# Nanobody substitutions against a Naegleria glyoxalase-domain protein

The target is the glyoxalase/fosfomycin resistance/dioxygenase domain-containing protein from Naegleria.

Target sequence: MRVSVAPYLFFDGNCEQVLKFYQTALGGDLRLQRYSNLPSTGDHHQVLPNDWNDKILHGSLFLPTNNNELLLMACDHREKGKVHGGYSLSVSVDDPEQGQHIFKALSEGGKVLMKYDKTFWARGYGMLEDQFGITWQVNCH

Starting nanobody, numbered sequentially along the chain: QVQLVESGGGLVQAGGSLRLSCAASGFTYIIVYVAWYRQAPGKEREWVAAIVPLQDITKYADSVKGRFTISRDNAKNTVYLQMNSLKPEDTAVYYCYVWSGRDYWGQGTQVTVSA

Predicted structure:
């Protein structure tokens, strides 16, 4: 028996764009289930008939490791988690140059909150808010 | 092992009610979509009702809207379909469906509505 924790993020119709952005920045295996992929045979009825056929019912990003670790999950939500706050997502890496690359990628189109640089406790550390409003910390111990 | 086991089907007169149950077990991934589908003899399977838990959404096919109610009891890992004001046209095998990283189907339960 084991316990694991991963974030589940809500977006306002752009979940696929967000997850592809994170895949580019972090790497990994992106898995998407659209509302249109649900069973519907010979029937004109859909669970969400308005313009949501291509929206994301469920998406997940897995880091390719020995056990393909789940990094995060997300979906598109009608009422929307438009505002993100009170938390940040932490990325830990073993290589300060990898940390720099990830920090740069995630900060694209966003805001640098703390410049990625050496600190008294880390070979590289920075904080940012990405273009979608999600706050990140990148840490190389 | 993932299992979906339907129960509660049977024979009922038009205007009557039935409650279908789908007991779920063995899921280790998040349950994203839960639904009831039905298939009448010689017909294609059709969607009846669904819950999208994270969206807090329930939806119904036009043919059952106002008569059927889908619900769930998370403590019992069970999904229900309350069917009221039943019509002969509701006669079908009813299937529980769950999407949780992949699709899962129950075995089906027969509902027969006599005139």
């Amino acid at each position: 028996m084991r316990v694991s924790v991963a974030p589940y993020l809500f977006f306002d119709g752009n979940c696929e764009q967000v997850l592809k952005f994170y895949q580019t920045a972090l790497g990994g295996d992106l898995r998407l289930q659209r509302y249109s992929n649900l069973p519907s045979t010979g029937d004109h009825h859909q669970v969400l008939p308005n313009d949501w056929n291509d929206k994301i019912l469920h998406g997940s990003l897995f880091l390719p490791t020995n056990n393909n670790e789940l990094l995060l999950m997300a979906c598109d939500h009608r009422e929307k988690g438009k505002v993100h706050g009170g938390y940040s997502l932490s990325v830990s890496v073993d290589d300060p140059e990898q940390g720099q690359h990830i920090f740069k990628a995630l900060s694209e189109g966003g805001k640098v909150l703390m410049k990625y640089d050496k600190t008294f406790w880390a070979r590289g550390y920075g904080m940012l808010e990405d273009q979608f409003g999600i706050t990140w910390q990148v840490n190389c111990h | 092992q993932v299992q979906l086991v339907e129960s509660g089907g049977g024979l009922v007169q038009a205007g009557g009610s039935l409650r279908l149950s789908c007991a779920a077990s063995g899921f280790t991934y998040i349950i994203v979509y839960v639904a009831w589908y039905r298939q009448a003899p010689g017909k294609e399977r059709e969607w009846v009702a669904a819950i999208v838990p994270l969206q807090d959404i329930t939806k119904y096919a036009d043919s059952v809207k106002g008569r059927f109610t889908i619900s769930r009891d998370n403590a019992k890992n069970t999904v229900y379909l309350q069917m009221n004001s039943l019509k002969p046209e509701d006669t079908a095998v009813y299937y529980c469906y769950v999407w949780s990283g992949r699709d899962y189907w129950g075995q089906g339960t027969q509902v027969t509505v006599s005139a």

Every structure and binding outcome here comes from a computed prediction, not a measurement.

## Y29D+Y33T+I57V+Y97R

The starting nanobody is the first template. Its Tyr29 rests against and hydrogen-bonds to target His58, Tyr33 contacts target Leu38, Ile57 grazes target Leu48, and Tyr97 has no stable partner.

The mutant is predicted to engage the target far less strongly than the template does. It has no reliable bound position. Losing two aromatic contacts may contribute, but the four substitutions cannot be separated.

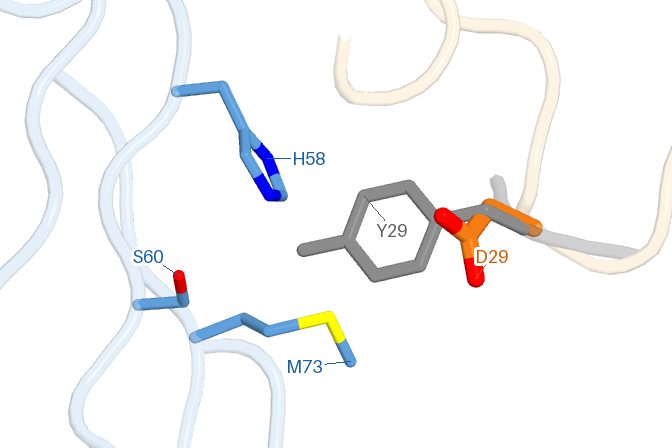
Y29D near target His58, Ser60 and Met73, with the old side chain gray, the new one orange and target residues blue. Here and below, any dashes link polar atoms that lie close in one sampled model; a bond that most other predictions lack is treated as absent in the text.

## Q55E

Binder Gln55, in CDR2, lies against target Tyr35. Glutamate keeps its shape and adds a negative charge.

Per the model, binding moves sharply downward relative to the template. No dependable complex emerges. The carboxylate may be costly to bury near target Asp76, and it cannot donate hydrogen bonds as the amide can.

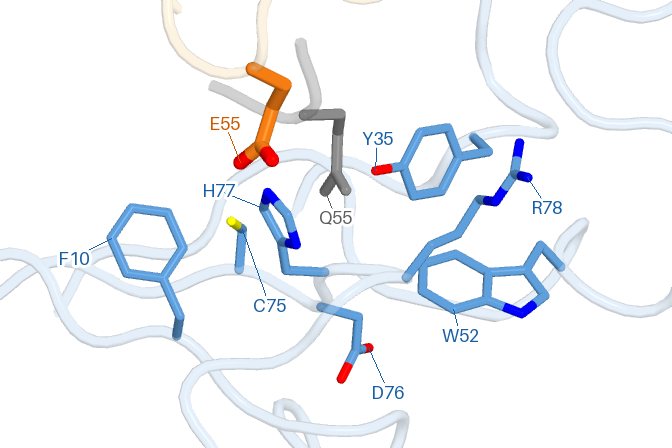
Q55E with target Tyr35, Asp76, His77 and Arg78.

## Y29F

This substitution removes only the hydroxyl of binder Tyr29, the CDR1 residue that touches and hydrogen-bonds to target His58.

For predicted binding, Y29F is strongly detrimental. The binder's placement becomes uncertain even though the ring remains, which suggests that this template depends on the hydroxyl's hydrogen bond.

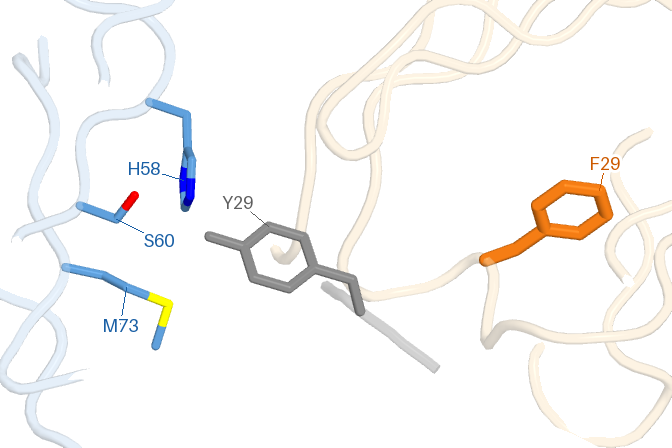
Y29F beside target His58, Ser60 and Met73.

## Q55M+W99T

Binder Gln55 contacts target Tyr35, while Trp99 in CDR3 lies against target Gln33 and His58.

The binder carrying both substitutions is predicted to underperform the template by a wide margin. Its contacts cannot be assigned reliably. Methionine lacks the polar amide and threonine covers much less surface than tryptophan, so either could be responsible.

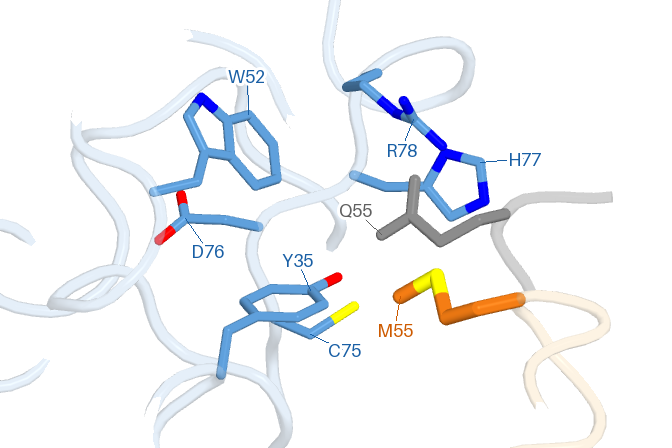
Q55M with target Tyr35, Trp52, Asp76 and His77.

## Y29F+Y33K+A50G+I57S

Binder Tyr29 and Tyr33 contact target His58 and Leu38, respectively. In CDR2, Ala50 has no consistent contact and Ile57 only brushes target Leu48.

This mutant is expected to bind far more weakly than the template. It finds no convincing position on the target. Y29F is already damaging alone, so little can be learned about the other three substitutions.

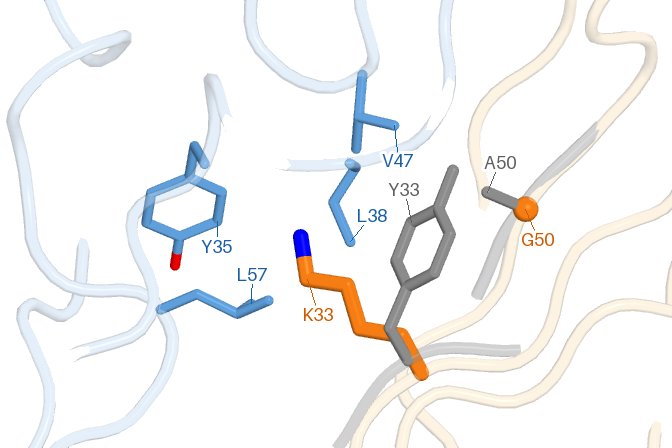
Y33K and A50G with target Tyr35, Leu38, Val47 and Leu57.

## Y97L

Binder Tyr97 sits at the base of CDR3 and makes no lasting contact with the target. Leucine is smaller and aliphatic.

Modelled binding moves sharply upward, and this mutant becomes the template. Leu97 has no stable target partner either, so its own contacts do not explain the gain. The effect may be indirect, through how the binder sits: in the new model, binder Gln55 and Lys59 hydrogen-bond to the backbones of target Leu57 and Pro39, respectively.

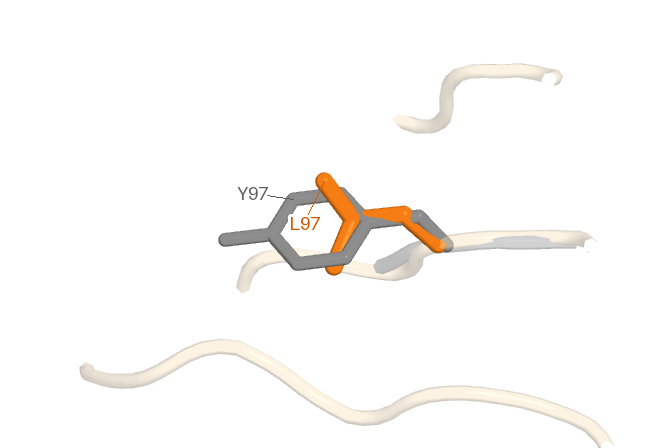
Y97L, with no target residue close enough to be drawn.

## Y29V+V32D+V52Q+Q55Y

Binder Tyr29 now contacts target His58 and Met73, Val32 meets target Leu57 and His58, and Val52 touches target Leu38. Binder Gln55 lies against target Tyr35 and Leu57 and makes its backbone hydrogen bond.

For computed binding, this combination is highly detrimental. No trustworthy pose results. Plausibly, polar groups replacing the two valines suit the target's leucines poorly, although the hydrogen-bonding side chains at binder positions 29 and 55 change too.

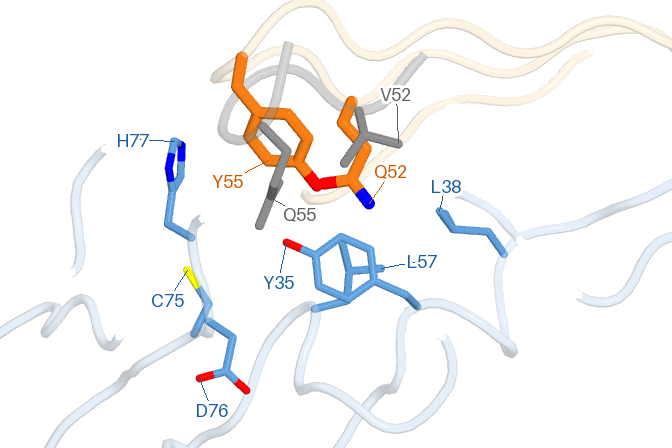
Q55Y and V52Q with target Tyr35, Leu38 and Leu57.

## V52P

Binder Val52, in CDR2, makes a hydrophobic contact with target Leu38.

With proline here, the binder falls far short of the template in predicted binding. The model cannot place it with confidence. Proline removes a backbone NH and, directly before binder Pro53, may force the loop into an unsuitable shape.

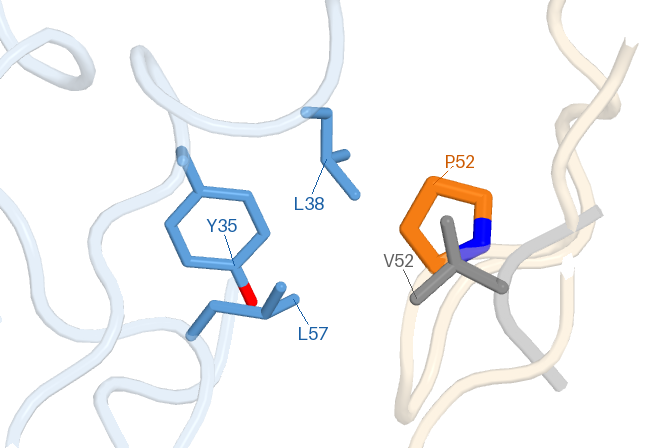
V52P beside target Tyr35, Leu38 and Leu57.

## V32S+Q55V

Both binder residues touch target Leu57. Val32 also meets target His58, while Gln55 contacts target Tyr35 and bonds to the Leu57 backbone.

The mutant is predicted to engage the target much less strongly than the template does. Its bound arrangement is unresolved. Serine offers less nonpolar surface and valine has no side-chain hydrogen bond donor, so both could loosen the hold around target Leu57.

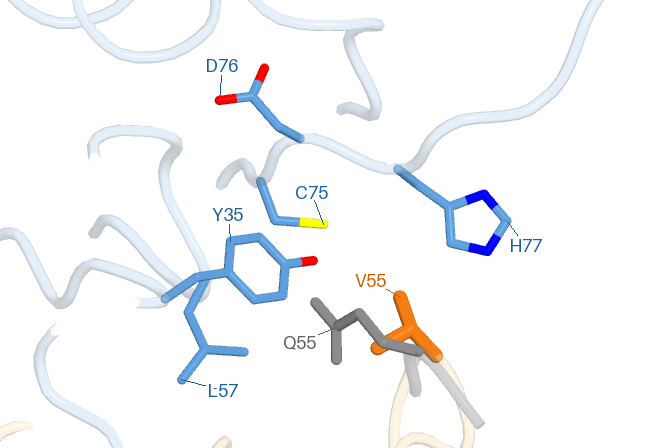
Q55V with target Tyr35, Leu57 and His77.

## Y33K

The ring of binder Tyr33, in CDR1, covers target Leu38 and Pro39.

Per the model, binding drops steeply relative to the template. Lys33 only skims target Gln33, Asn37 and Leu38. Binder Val32 loses target Leu57, and binder Leu54 loses its backbone hydrogen bond to target His77. New contacts from binder Tyr29, Val52 and Trp99 to target Phe62, Leu57 and His58, respectively, do not compensate. A flexible, charged chain seems a poor replacement for a ring on this nonpolar patch.

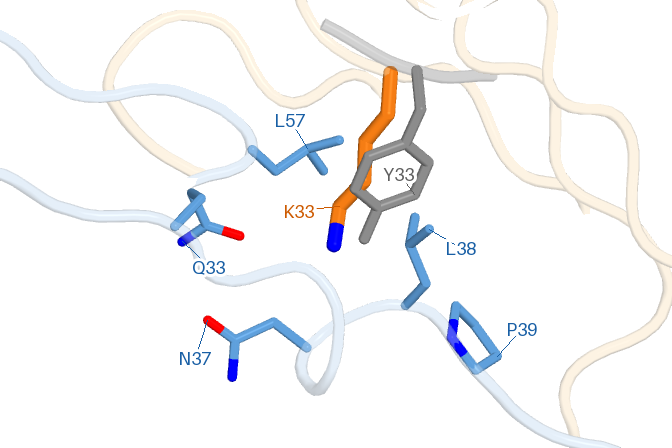
Y33K with target Gln33, Asn37, Leu38 and Pro39.

## Y33Q+L54F+K59E+W99Y

Binder Tyr33 covers target Leu38 and Pro39, Leu54 sits against target Tyr8 and Phe10, and Trp99 meets target Gln33. Binder Lys59 touches target Leu38 and Val47 and hydrogen-bonds to the Pro39 backbone.

As far as predicted binding goes, the set is severely detrimental. It yields no credible complex. Possible causes include the lost ring at binder position 33 and glutamate's inability to donate the hydrogen bond that lysine makes.

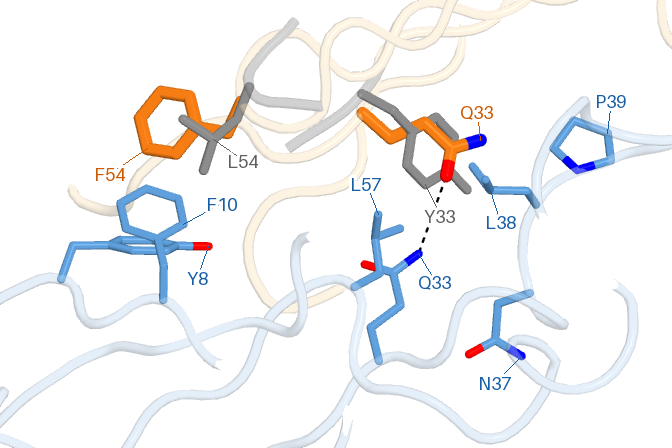
Y33Q and L54F with target Tyr8, Phe10, Leu38 and Pro39.

## Y33T+L54G

Binder Tyr33 contacts target Leu38 and Pro39. Binder Leu54 contacts target Tyr8 and Phe10, and its backbone bonds to target His77.

This double mutant greatly underperforms the template in modelled binding. Where it would sit is unclear. Both substitutions shrink side chains, probably uncovering two hydrophobic patches, and glycine may also loosen CDR2.

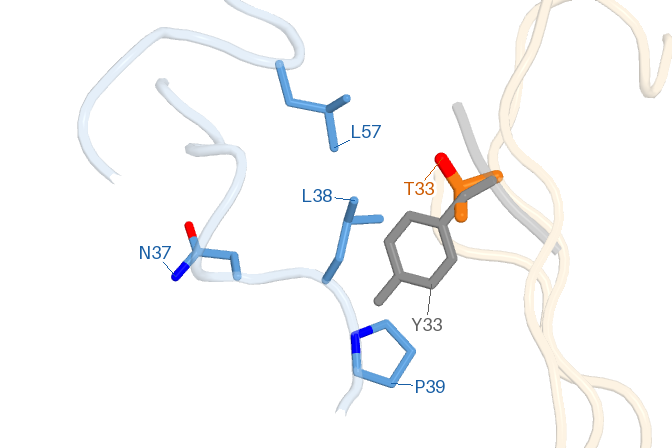
Y33T with target Asn37, Leu38, Pro39 and Leu57.

## I30R+V32E+A35I+I57R

In CDR1, Ile30 touches target Tyr8, Val32 touches target Leu57 and His58, and Ala35 just reaches target Pro39. Binder Ile57 rests on target Tyr35.

The mutant is expected to hold the target far less strongly than the template does. No well-defined binding position appears. Three hydrophobic contact residues become charged, and burying them is likely costly, though no single substitution can be blamed.

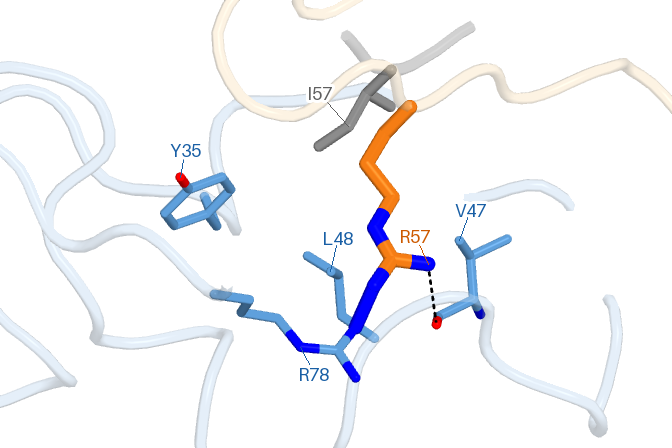
I57R with target Tyr35, Val47, Leu48 and Arg78.

## V32F+Y33K

Binder Val32 fits against target Leu57 and His58, and its neighbor Tyr33 against target Leu38 and Pro39.

Computed binding moves far below that of the template. The pose is too uncertain to read. Y33K is harmful alone and may account for the loss, leaving open whether phenylalanine fits at binder position 32.

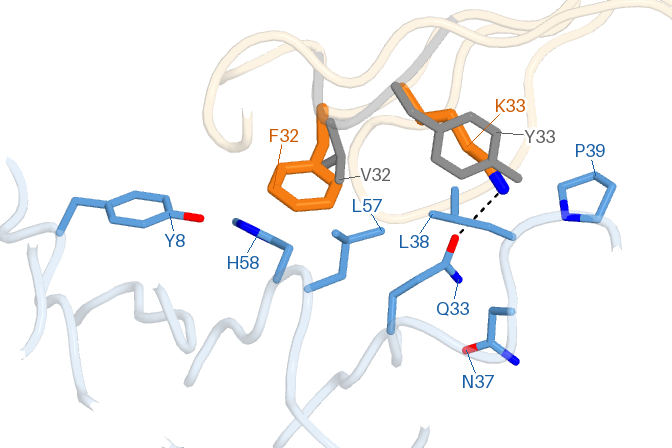
V32F and Y33K with target Leu38, Pro39, Leu57 and His58.

## Y29H+I30F+Y33L+W99F

Binder Tyr29 contacts target His58 and Met73, Ile30 meets target Tyr8, Tyr33 covers target Leu38 and Pro39, and Trp99 touches target Gln33.

For predicted binding, these substitutions together are very detrimental. There is no reliable complex to explain why. The replacements are all aromatic or hydrophobic, which hints that shape matters as well as general chemical character.

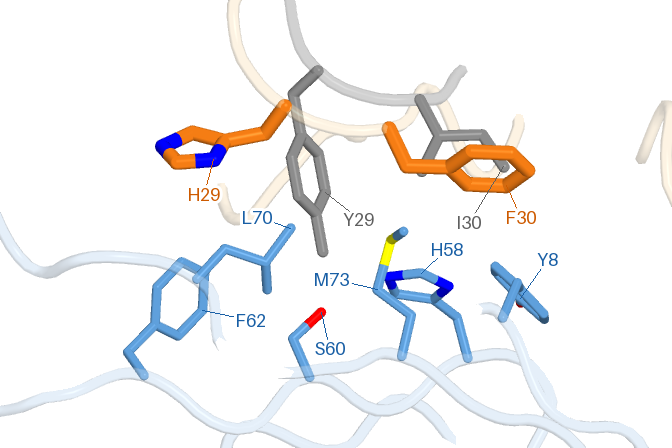
I30F and Y29H with target Tyr8, His58, Phe62 and Met73.

## Y29H+Y33W+L54I+G101I

Binder Tyr29 hydrogen-bonds to target His58 and touches Met73, Tyr33 covers target Leu38 and Pro39, and Leu54 meets target Tyr8 and Phe10. Gly101 in CDR3 has no stable contact.

The binder carrying all four substitutions is predicted to outperform the template, and it becomes the new template.

Binder Trp33 keeps the contacts with target Leu38 and Pro39 and adds a hydrogen bond to target Gln33. Binder Ile54 retains both aromatic partners and the backbone bond to target His77. Binder His29 trades the tyrosine's contacts for target Phe62, so the His58 hydrogen bond is dispensable in this setting. Binder Ile101 brushes target Arg31 and Phe62, while binder Ala50 and Val52 gain target Pro39 and Leu57, respectively. The indole, a broad surface with a donor NH, is a plausible contributor, but the gain belongs to the set.

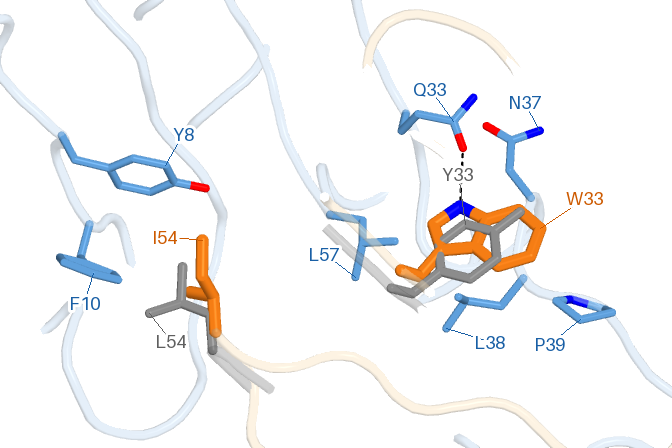
Y33W and L54I with target Tyr8, Phe10, Gln33, Leu38 and Pro39.

## W33G

Binder Trp33 lies over target Leu38 and Pro39 and hydrogen-bonds to target Gln33. Glycine has no side chain.

The mutant is predicted to engage the target far less strongly than the template does. Gly33 makes no lasting contact, and binder Ala50 and Val52 lose target Pro39 and Leu38, respectively. Binder Trp99 leaves target Gln33 for Leu38 and Pro39, and binder Ile101 settles on target Phe62. This rearrangement apparently cannot replace a large ring at position 33.

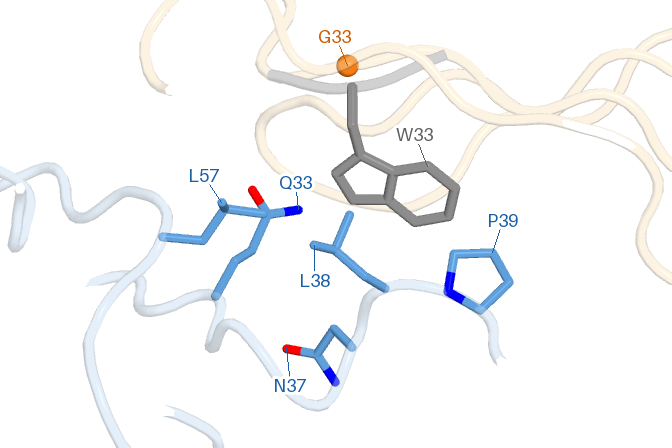
W33G with target Gln33, Asn37, Leu38 and Pro39.

## L97Y+R102G

Neither Leu97 nor Arg102, both in the binder's CDR3, contacts the target steadily. L97Y restores the starting residue.

Per the model, binding moves upward relative to the template, and both substitutions are kept. Neither new residue gains a stable contact, but binder Ile101 now rests against target Arg31 and Phe62. Glycine may free the loop, or removing a positive charge may ease the approach to Arg31. R102G is not tested alone, however, and the earlier gain from Y97L cautions against crediting the tyrosine.

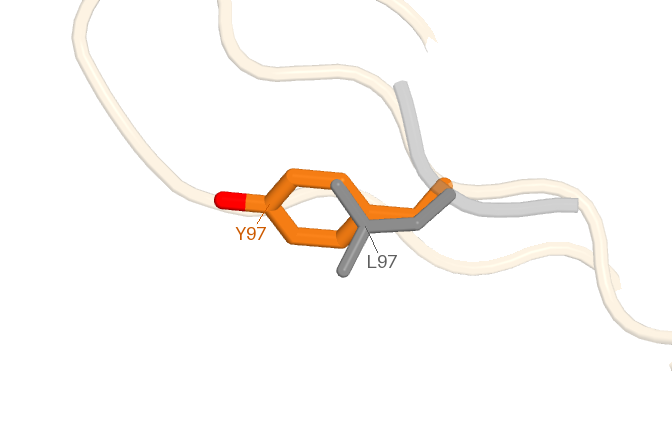
L97Y, with no target residue near enough to be drawn.

## The resulting design

The best design carries Y29H+Y33W+L54I+G101I+R102G. It is predicted to bind far better than the starting nanobody, and its interface is modelled with confidence.

Final sequence: QVQLVESGGGLVQAGGSLRLSCAASGFTHIIVWVAWYRQAPGKEREWVAAIVPIQDITKYADSVKGRFTISRDNAKNTVYLQMNSLKPEDTAVYYCYVWSIGDYWGQGTQVTVSA

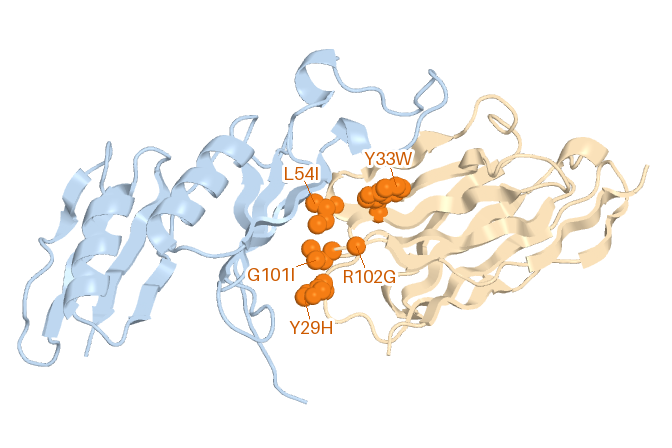
The whole final complex, with the target pale blue, the binder pale orange and side chains that differ from the start as orange spheres.

## What this target wants from a binder

The predictions favor a large aromatic residue at binder position 33, covering target Leu38 and Pro39. Tryptophan also hydrogen-bonds to target Gln33. Binder Trp47, Ala50, Val52 and Lys59 surround the same target loop, with the lysine bonding to its backbone.

At binder position 55 they favor neutral glutamine, which lies against target Tyr35 and bonds to the Leu57 backbone. Branched hydrophobic residues supply much of the remaining interface: binder Ile30 and Ile54 at the patch formed by target Tyr8 and Phe10, Val32 at target Leu57 and His58, and Ile57 at target Tyr35. Binder Trp99 meets target Gln33, and Ile101 reaches target Arg31 and Phe62. These supporting positions change only in combinations, so their individual preferences are less certain.

Binder position 29 depends on context. Tyrosine is strongly preferred to phenylalanine in the starting design, yet histidine against target Phe62 serves in the best one. Positions without steady contacts, such as binder 97, can also shift predicted binding considerably.

The predictions argue most directly against lysine or glycine at binder position 33, glutamate at 55 and proline at 52. Less directly, they disfavor putting charges or much smaller side chains on the target's hydrophobic patches.